A phenylalanine, a large and oily ring, sits in one of the strands that make up this binding site, close to an edge strand whose backbone offers hydrogen bonds to a partner. The target is CcmA from Cytophagales, an integral membrane protein involved in cell shape determination, and the sequence used here may be a single domain of it.

The target sequence is: MFNKLEEKKSATEMVSSTNVISKETKIVGDIRAAGNIRIEGQLEGLVESKTKIVIGDSATIKGNLQSPEMEISGKVEGEVTCSGTLYLTKTAVILGNISTQKLVIENGATFNGDCRMDAKAGMNSKSGPHEEKSQKQLVSA

The starting design, a 67-residue minibinder, is: SSREYRQLFRHLLRMLRKNGKPKGVKQPEDNPDLIIIDFRLLSRRDLRRVMRAIQRDQRRQRRQQQQ

Predicted complex (target, then binder):
């Protein structure tokens, strides 16, 4: 199959697929990873993970977060887009908008902003049939 | 200074008491400080109620808290 790694790599990948930004680190820019991202420091920009983002209680994020799963204990100013489960611990402070399908809230968590579950799915551009007809009949007076 | 934070959780609790616990919302007995909302399991009506509880006073408090 593959003469290398993959497999044994599977176990190693799980261990090494976690990206940790330490408390003393500040990043201005974007982070995109297939594996988990854990931020204990500061970040300004976009954080995208294909698996999970964890924001520690000392962390401050200014910008956007995107991931299927998130656990937030720190401060986030911006947009949080979670396609699955968003867990807000008791120390979480979110200033901005949240989009998620499942929300877990601990007593103490702060959220100021709008929460959306299905911003684009609820509305559709599928009104084409009607538009098409209207368009042709615009001068139907 | 932390009053807005309590309103989020308490607002949800109040909504649950008034309307009952919809099929998408859980508050574990062994962890009463936790509320779990699965928006996919909510009816459209319950979804609107939950969203209102989440954001209603939050918008005002957000402005006061952060500016």
């Amino acid at each position: 199959m593959f003469n290398k790694l993959e497999e044994k790599k599977s176990a190693t990948e799980m261990v090494s697929s976690t990206n940790v930004i330490s408390k003393e680190t500040k990043i201005v820019g974007d982070i995109r990873a297939a594996g988990n991202i854990r931020i204990e420091g500061q970040l300004e920009g976009l954080v995208e993970s294909k698996t999970k983002i964890v924001i520690g209680d000392s962390a401050t994020i200014k910008g956007n977060l995107q991931s299927p799963e998130m656990e937030i204990s720190g401060k986030v100013e911006g947009e949080v887009t979670c396609s699955g489960t968003l867990y807000l611990t008791k120390t979480a402070v979110i200033l901005g908008n949240i989009s998620t399908q499942k929300l877990v809230i601990e007593n103490g968590a702060t959220f100021n902003g709008d929460c959306r579950m299905d911003a684009k799915a609820g509305m559709n551009s599928k009104s084409g049939p009607h538009e098409e007809k209207s368009q042709k009949q615009l001068v139907s007076a | 200074s932390s009053r807005e934070y309590r309103q989020l959780f308490r607002h949800l609790l109040r909504m649950l008491r008034k309307n009952g616990k919809p099929k998408g919302v859980k508050q574990p007995e062994d962890n009463p400080d936790l509320i779990i909302i699965d928006f996919r399991l909510l009816s459209r009506r319950d979804l609107r109620r939950v969203m209102r509880a989440i954001q209603r006073d939050q918008r005002r408090q957000r402005r006061q808290q952060q500016q």

Every structure and binding effect here is a computer prediction, not a measurement. The binder's strand, residues 34 to 38, pairs with the target's edge around Leu103 and Ile105. Its first helix lies near target Asn107 and Thr110, and its second runs from that phenylalanine, Phe111, to Met117. Each variant is built on the best design so far and compared with it, and replacements are carried forward only if they improve on it.

What happens with alanine in place of the binder's Arg59? This second-helix arginine forms a salt bridge with target Asp114. The replacement is predicted to be tolerated, with no real change. Alanine makes no lasting contact with the target, so the salt bridge appears dispensable, perhaps because water competes well for exposed charges.

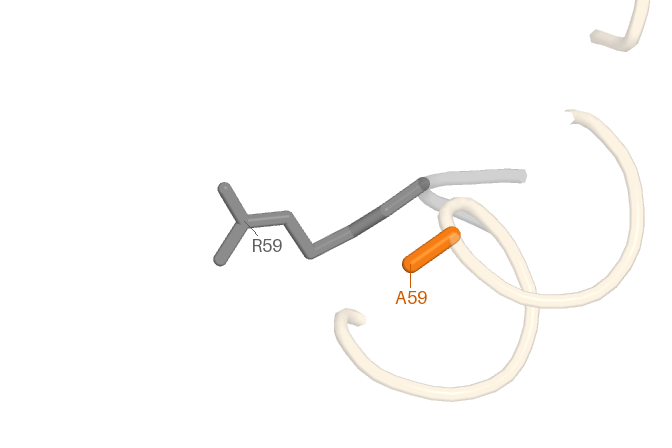
Alanine in place of Arg59, with the old side chain gray and the new one orange; target residues, blue in the close-ups, are too distant to be drawn here. Each close-up shows one of several predicted models, with close polar atoms joined by dashes; only those that persist from model to model count as bonds in the text.

How does the binder fare with isoleucine in place of Asp38? The aspartate ends the binder's strand and rests against target Lys102. The calculation strongly disfavors this variant and finds no reliable placement for it. A negative side chain probably suits the neighboring lysine, and may also help the chain turn into the next loop.

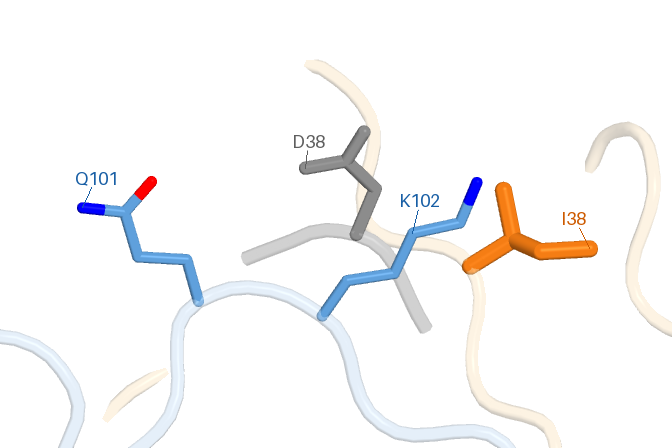
Isoleucine in place of Asp38, overlaid on the earlier pose beside target Gln101 and Lys102.

What about aspartate in place of Leu34? At the other end of the binder's strand, this leucine lies against target Val104 and Glu106. By the model, the variant is far less likely to bind, and its position on the target becomes uncertain. Aspartate would withdraw nonpolar cover from the valine and put a negative charge near the glutamate, both plausible costs.

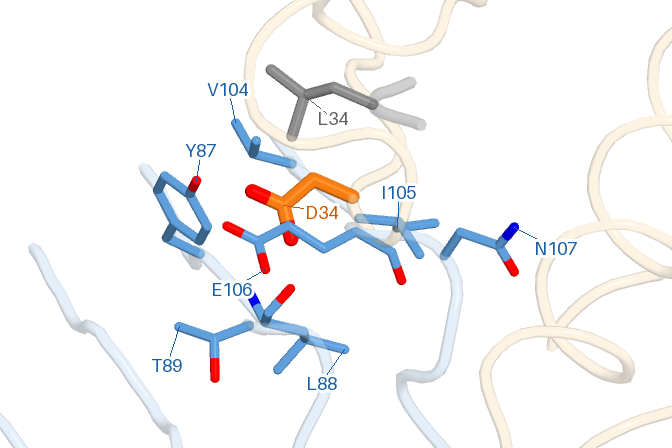
Aspartate in place of Leu34, overlaid on the earlier pose near target Tyr87, Val104 and Glu106.

What does glutamine in place of Ile54 do? The isoleucine, in the binder's second helix, leans on target Phe111. This replacement is expected to hurt badly. Glutamine only grazes target Gly113, Asp114 and Cys115, and although the binder's Tyr5 now reaches Phe111, that does not compensate. A polar amide is probably a poor fit where the helix meets a hydrophobic surface.

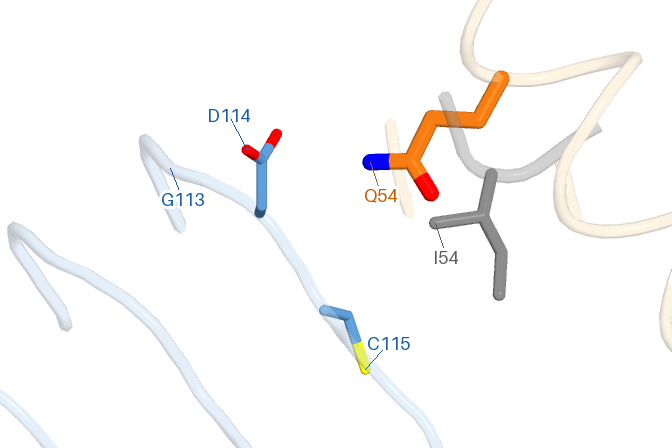
Glutamine in place of Ile54, near target Gly113, Asp114 and Cys115.

What follows from histidine in place of Asp33? Just before the binder's strand, this aspartate hydrogen-bonds to target Asn107, both backbone to backbone and through a side chain. The calculation neither favors nor disfavors the variant. The binder repositions, and histidine keeps the backbone bond while resting against target Glu106. The side-chain bond seems replaceable.

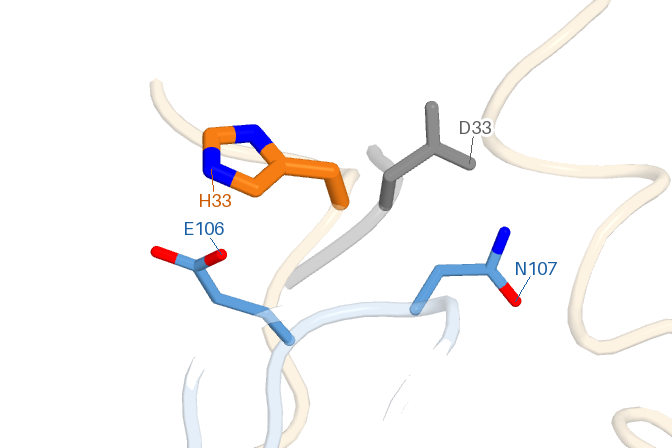
Histidine in place of Asp33, beside target Glu106 and Asn107.

What is the effect of glutamine in place of Arg40? The arginine sits in the loop after the binder's strand and touches target Gln101. The model finds the variant about as likely to bind as before. Glutamine merely brushes Gln101, which suggests that neither this contact nor the positive charge contributes much.

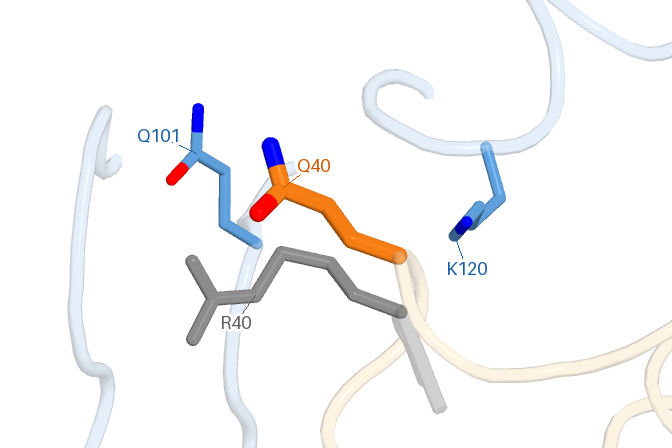
Glutamine in place of Arg40, with target Gln101 and Lys120.

How does isoleucine in place of Gln58 turn out? This glutamine in the binder's second helix has only glancing contact with target Phe111 and Asn112. The replacement is predicted to be advantageous, and the variant becomes the best design so far. Isoleucine itself just skims target Asp114, but the binder's Arg6 gains a backbone hydrogen bond with Phe111. A more hydrophobic residue may help the helices settle against the site, though its own contacts explain little.

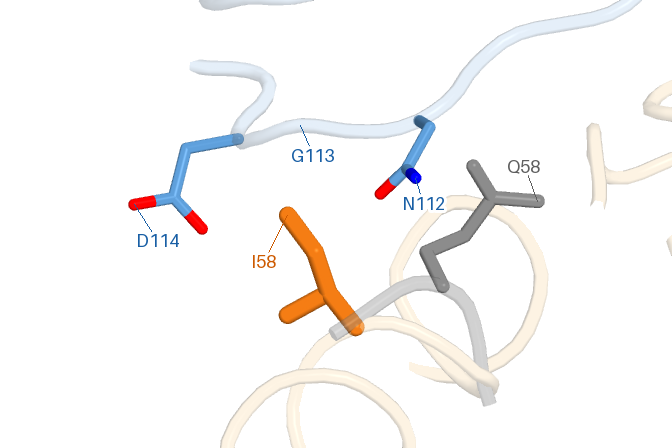
Isoleucine in place of Gln58, near target Asn112, Gly113 and Asp114.

What comes of tyrosine in place of Phe9? This ring on the binder's first helix lies against target Glu106 and Asn107. Predicted binding is essentially unchanged. Tyrosine keeps the contact with Asn107, so the position seems to have room for a hydroxyl on the ring.

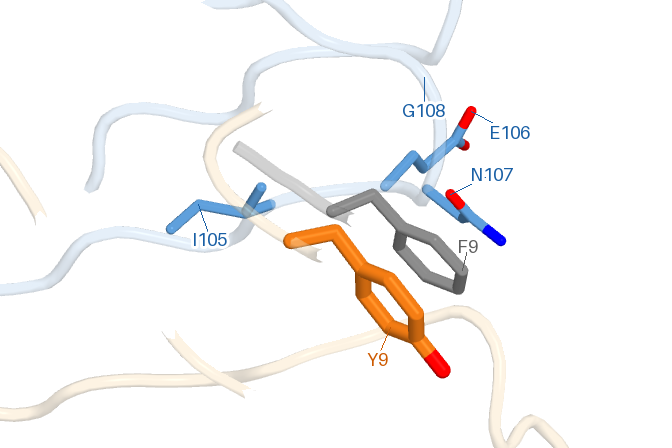
Tyrosine in place of Phe9, beside target residues Ile105 to Gly108.

And phenylalanine in place of Gln7? The glutamine, also on the binder's first helix, lightly touches target Gly108, Ala109 and Thr110. The calculation disfavors this variant. The new ring finds no stable partner, the binder shifts, and its Tyr5 leaves target Val93, Leu95 and Thr110. A bulky hydrophobic group may disturb how the helix sits while offering nothing in return.

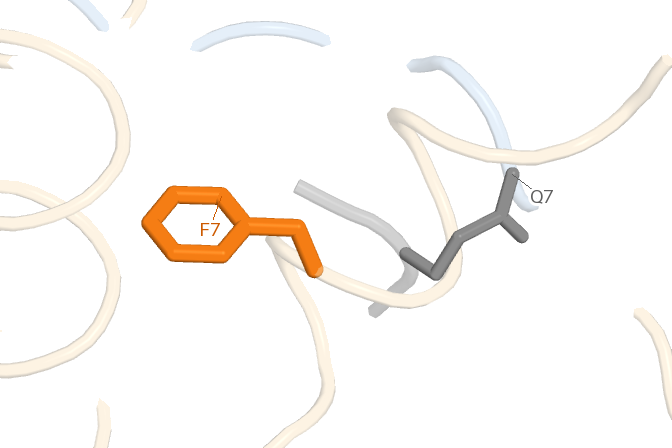
Phenylalanine in place of Gln7, with no target residue close enough to be drawn.

What happens with methionine in place of Ile35? This residue of the binder's strand pairs through its backbone with target Ile105. The replacement is expected to hurt. Methionine preserves the pairing, but the binder's Tyr5 loses contact with target Val93 and Leu95. The effect looks indirect: a flexible, unbranched side chain may support the binder's own packing less well.

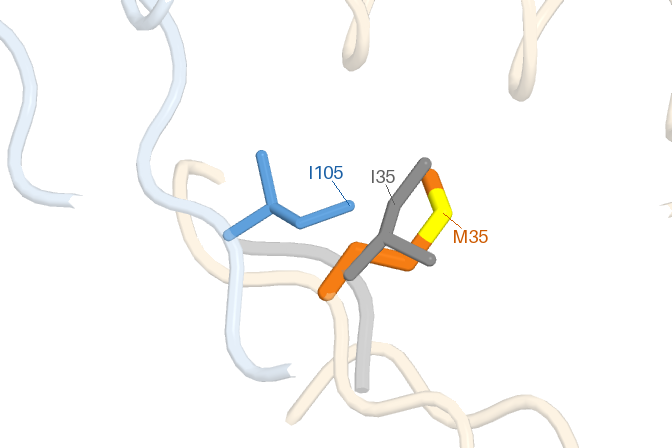
Methionine in place of Ile35, beside target Ile105.

How does the model treat glutamine in place of Leu8? This first-helix leucine of the binder nestles against target Ile105 and Phe111, and its backbone hydrogen-bonds to that of Ala109. The change is predicted to be severely damaging. The binder moves, leaving glutamine in faint contact with the target loop from Asn107 to Thr110. As at position 54, the likely cause is a polar group where Phe111 had a hydrophobic partner.

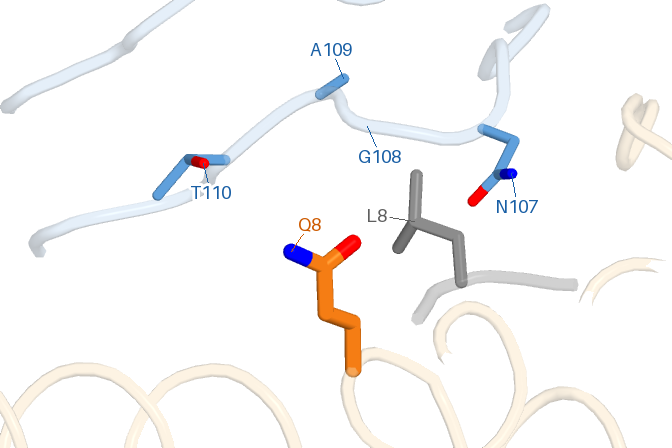
Glutamine in place of Leu8, near target residues Asn107 to Thr110.

What about lysine in place of Phe9? The binder's ring here still lies against target Glu106 and Asn107. The variant is much less likely to bind, by the model, which cannot place it with confidence. Although lysine could in principle pair with the glutamate, the tolerance for tyrosine suggests that a bulky ring matters more here than a complementary charge.

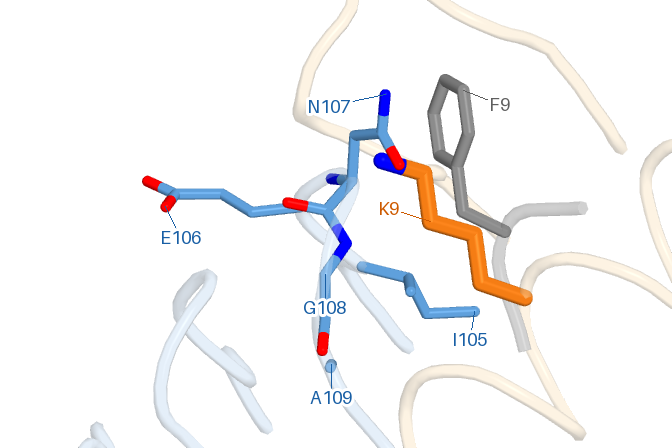
Lysine in place of Phe9, overlaid on the earlier pose near target residues Ile105 to Ala109.

What results from combining histidine in place of Gln7, valine in place of Ile36 and tryptophan in place of Ile37? The binder's Gln7 skims target Gly108 to Thr110, Ile36 rests on Lys102 and Val104, and Ile37 pairs with the backbone of Leu103. The combination is heavily disfavored by the calculation. Histidine grazes Ala109, valine keeps the old contacts, and tryptophan retains the pairing while pressing on Leu103, yet the binder shifts. Crowding by tryptophan is one possibility, but no single replacement can be blamed.

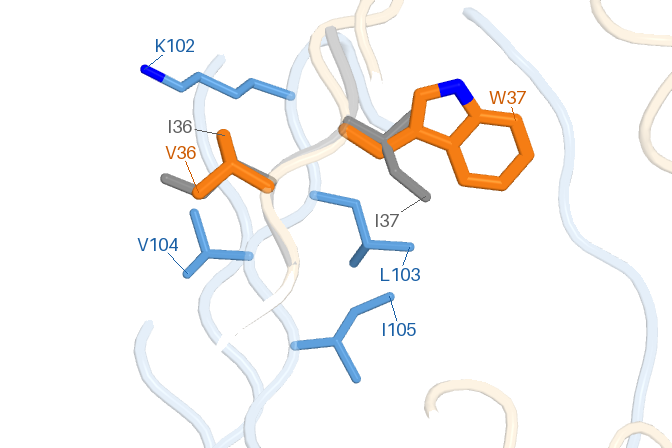
Valine in place of Ile36 and tryptophan in place of Ile37, along target residues Lys102 to Ile105.

What does glutamate in place of Pro22 do? The proline lies in a binder loop and has no persistent contact with the target. This replacement is expected to help greatly, and the variant becomes the best design so far. Glutamate makes no lasting contact either, but the binder settles differently. Its Ser1 hydrogen-bonds to target Asn107, while Tyr5 leaves Val93, Leu95 and Thr110 to bond with the backbone of Ile105 and lie against Glu106. Removing a rigid proline may let the first helix reposition, or the added negative charge may steady this arginine-rich binder.

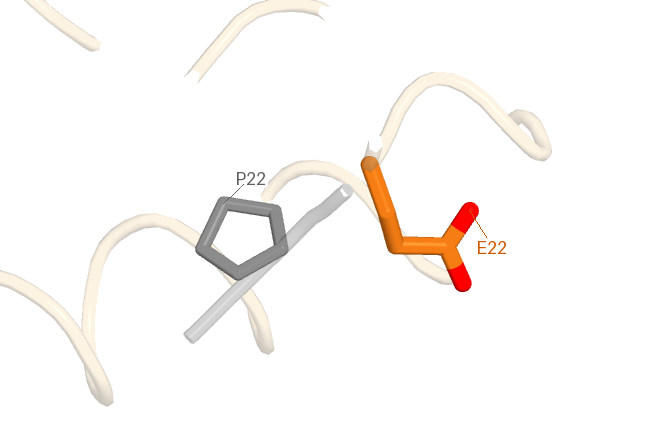
Glutamate in place of Pro22, with no target residue close enough to be drawn.

How does arginine in place of His11 fare? The histidine is on the binder's first helix and does not engage the target. The replacement is predicted to be tolerated, without gain, so it is not kept. Arginine also stays off the interface, which probably explains the lack of effect.

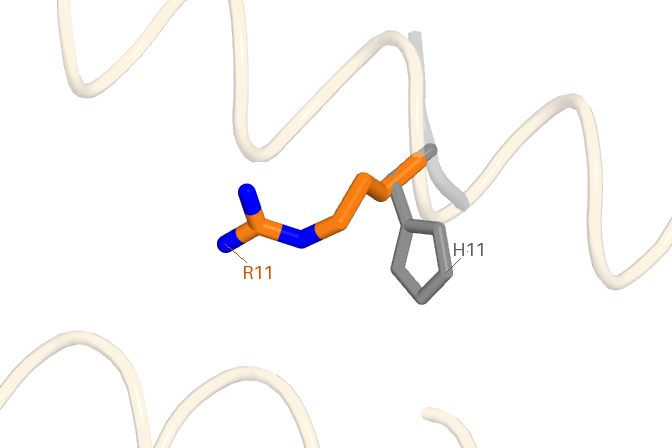
Arginine in place of His11, with no target residue close enough to be drawn.

What if arginine in place of His11 comes with serine in place of Asn19 and methionine in place of Ile58? The binder's His11 and Asn19 have no regular target partners, while Ile58 by now rests on target Thr110 and Phe111. The calculation favors this variant, and all three replacements enter the best design so far. Arginine and serine stay clear of the target, methionine extends its contact to Ala109, and the binder's Gln55 gains a hydrogen bond to the backbone of Phe111. Methionine's reach is a plausible reason, since arginine alone changed little, but its effect cannot be separated from serine's.

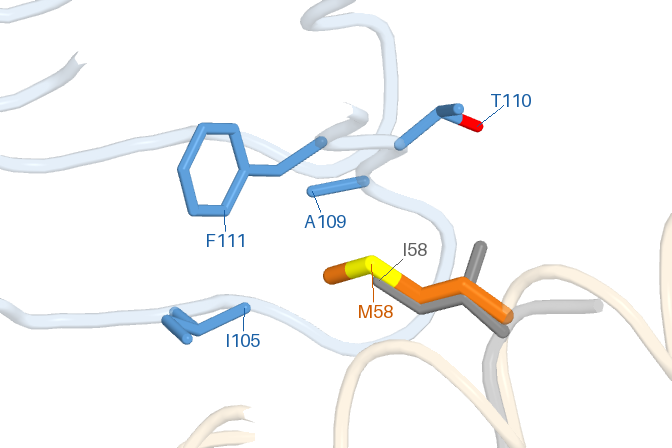
Methionine in place of Ile58, with target Ile105, Ala109, Thr110 and Phe111.

What is the effect of leucine in place of Phe39? This binder loop residue touches target Thr100, Gln101, Leu103, Cys115, Arg116 and Met117, and shares a backbone hydrogen bond with Gln101. By the model, the variant is neither more nor less likely to bind. Leucine gives up Leu103 and Cys115, picks up Lys102 and keeps the rest. A sizeable hydrophobic side chain seems sufficient, aromatic or not.

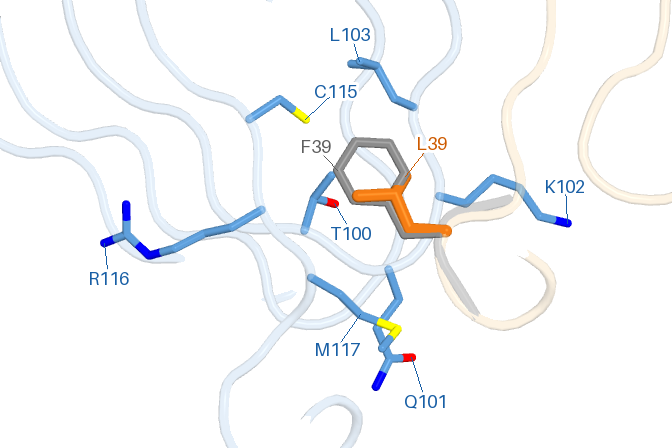
Leucine in place of Phe39, among target residues Thr100 to Leu103 and Cys115 to Met117.

What happens with leucine in place of Ile35? The binder's isoleucine still pairs with the backbone of target Ile105. Little change is expected from this replacement. The pairing survives, although neighboring strand residues lose contact with target Leu103 and Val104. Branched leucine may mimic isoleucine better than methionine does, though the two were tried in different designs.

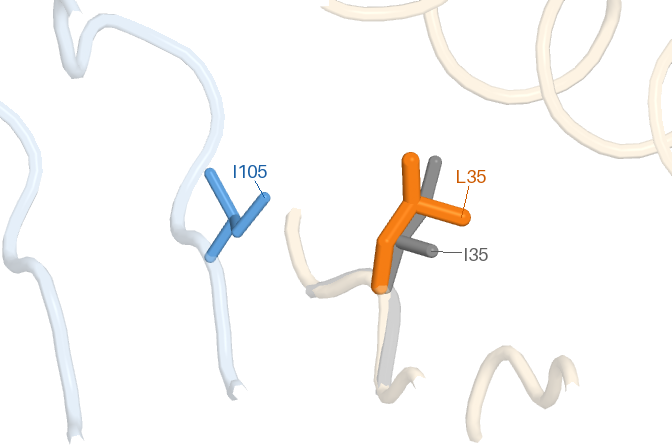
Leucine in place of Ile35, beside target Ile105.

How does the binder respond to glutamine in place of each of Tyr5, Met58 and Arg62? Tyr5 hydrogen-bonds to the backbone of target Ile105 and lies against Glu106 and Asn107, Met58 covers Ala109 to Phe111, and Arg62 brushes Thr110. Together the replacements are predicted to be damaging. Gln5 holds only Asn107, Gln58 loses Phe111, and the binder's Asp33 drops its side-chain bond to Asn107, although Gln62 gains a hydrogen bond to Thr110. Reduced packing probably outweighs that bond, but the individual effects are unresolved.

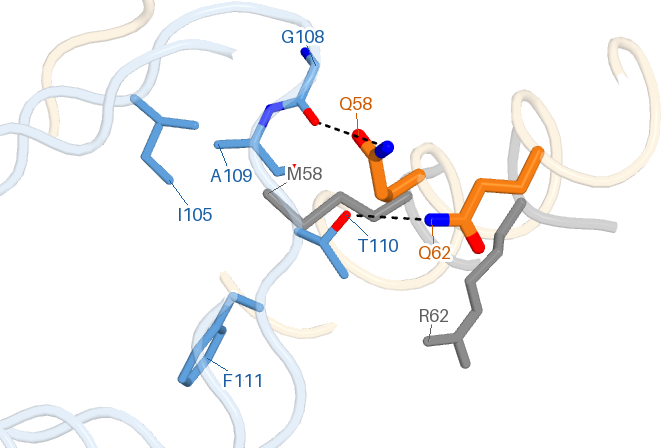
Glutamine in place of Met58 and Arg62, near target Ile105 and residues Gly108 to Phe111.

The best design overall carries Arg11, Ser19, Glu22 and Met58. It is far more likely to bind than the starting design, by the model, and its interface is predicted with confidence.

Its sequence is: SSREYRQLFRRLLRMLRKSGKEKGVKQPEDNPDLIIIDFRLLSRRDLRRVMRAIQRDMRRQRRQQQQ

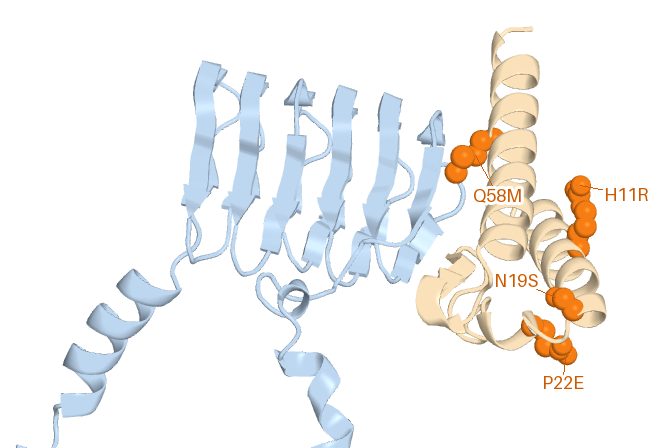
The final complex, with the target pale blue, the binder pale orange and the side chains that differ from the start as orange spheres.

What does this target want from a binder? The predictions favor backbone pairing along target Gln101, Leu103, Ile105 and Asn107, supplied by binder positions 39, 37, 35 and 33. Along that stretch they favor leucine at 34 over target Val104, isoleucine or leucine at 35, aspartate at 38 near target Lys102, and phenylalanine or leucine at 39, reaching toward target Met117.

They also favor nonpolar cover for target Leu103, Ile105 and Phe111, which the final design provides with Ile37, Met51, Ile54 and Met58, while its Gln55 hydrogen-bonds to the target backbone. On the first helix, Tyr5 contacts target Ile105 to Asn107. Leucine at 8 and an aromatic ring at 9 matter in the earlier pose, though neither is among the final design's main contacts. Away from the interface, glutamate is strongly preferred to proline at 22, while the arginines at 40 and 59 appear optional.

The calculations argue against polar or charged replacements for the binder's Leu8, Ile54 and Leu34, lysine at 9, isoleucine at 38, methionine at 35 and phenylalanine at 7.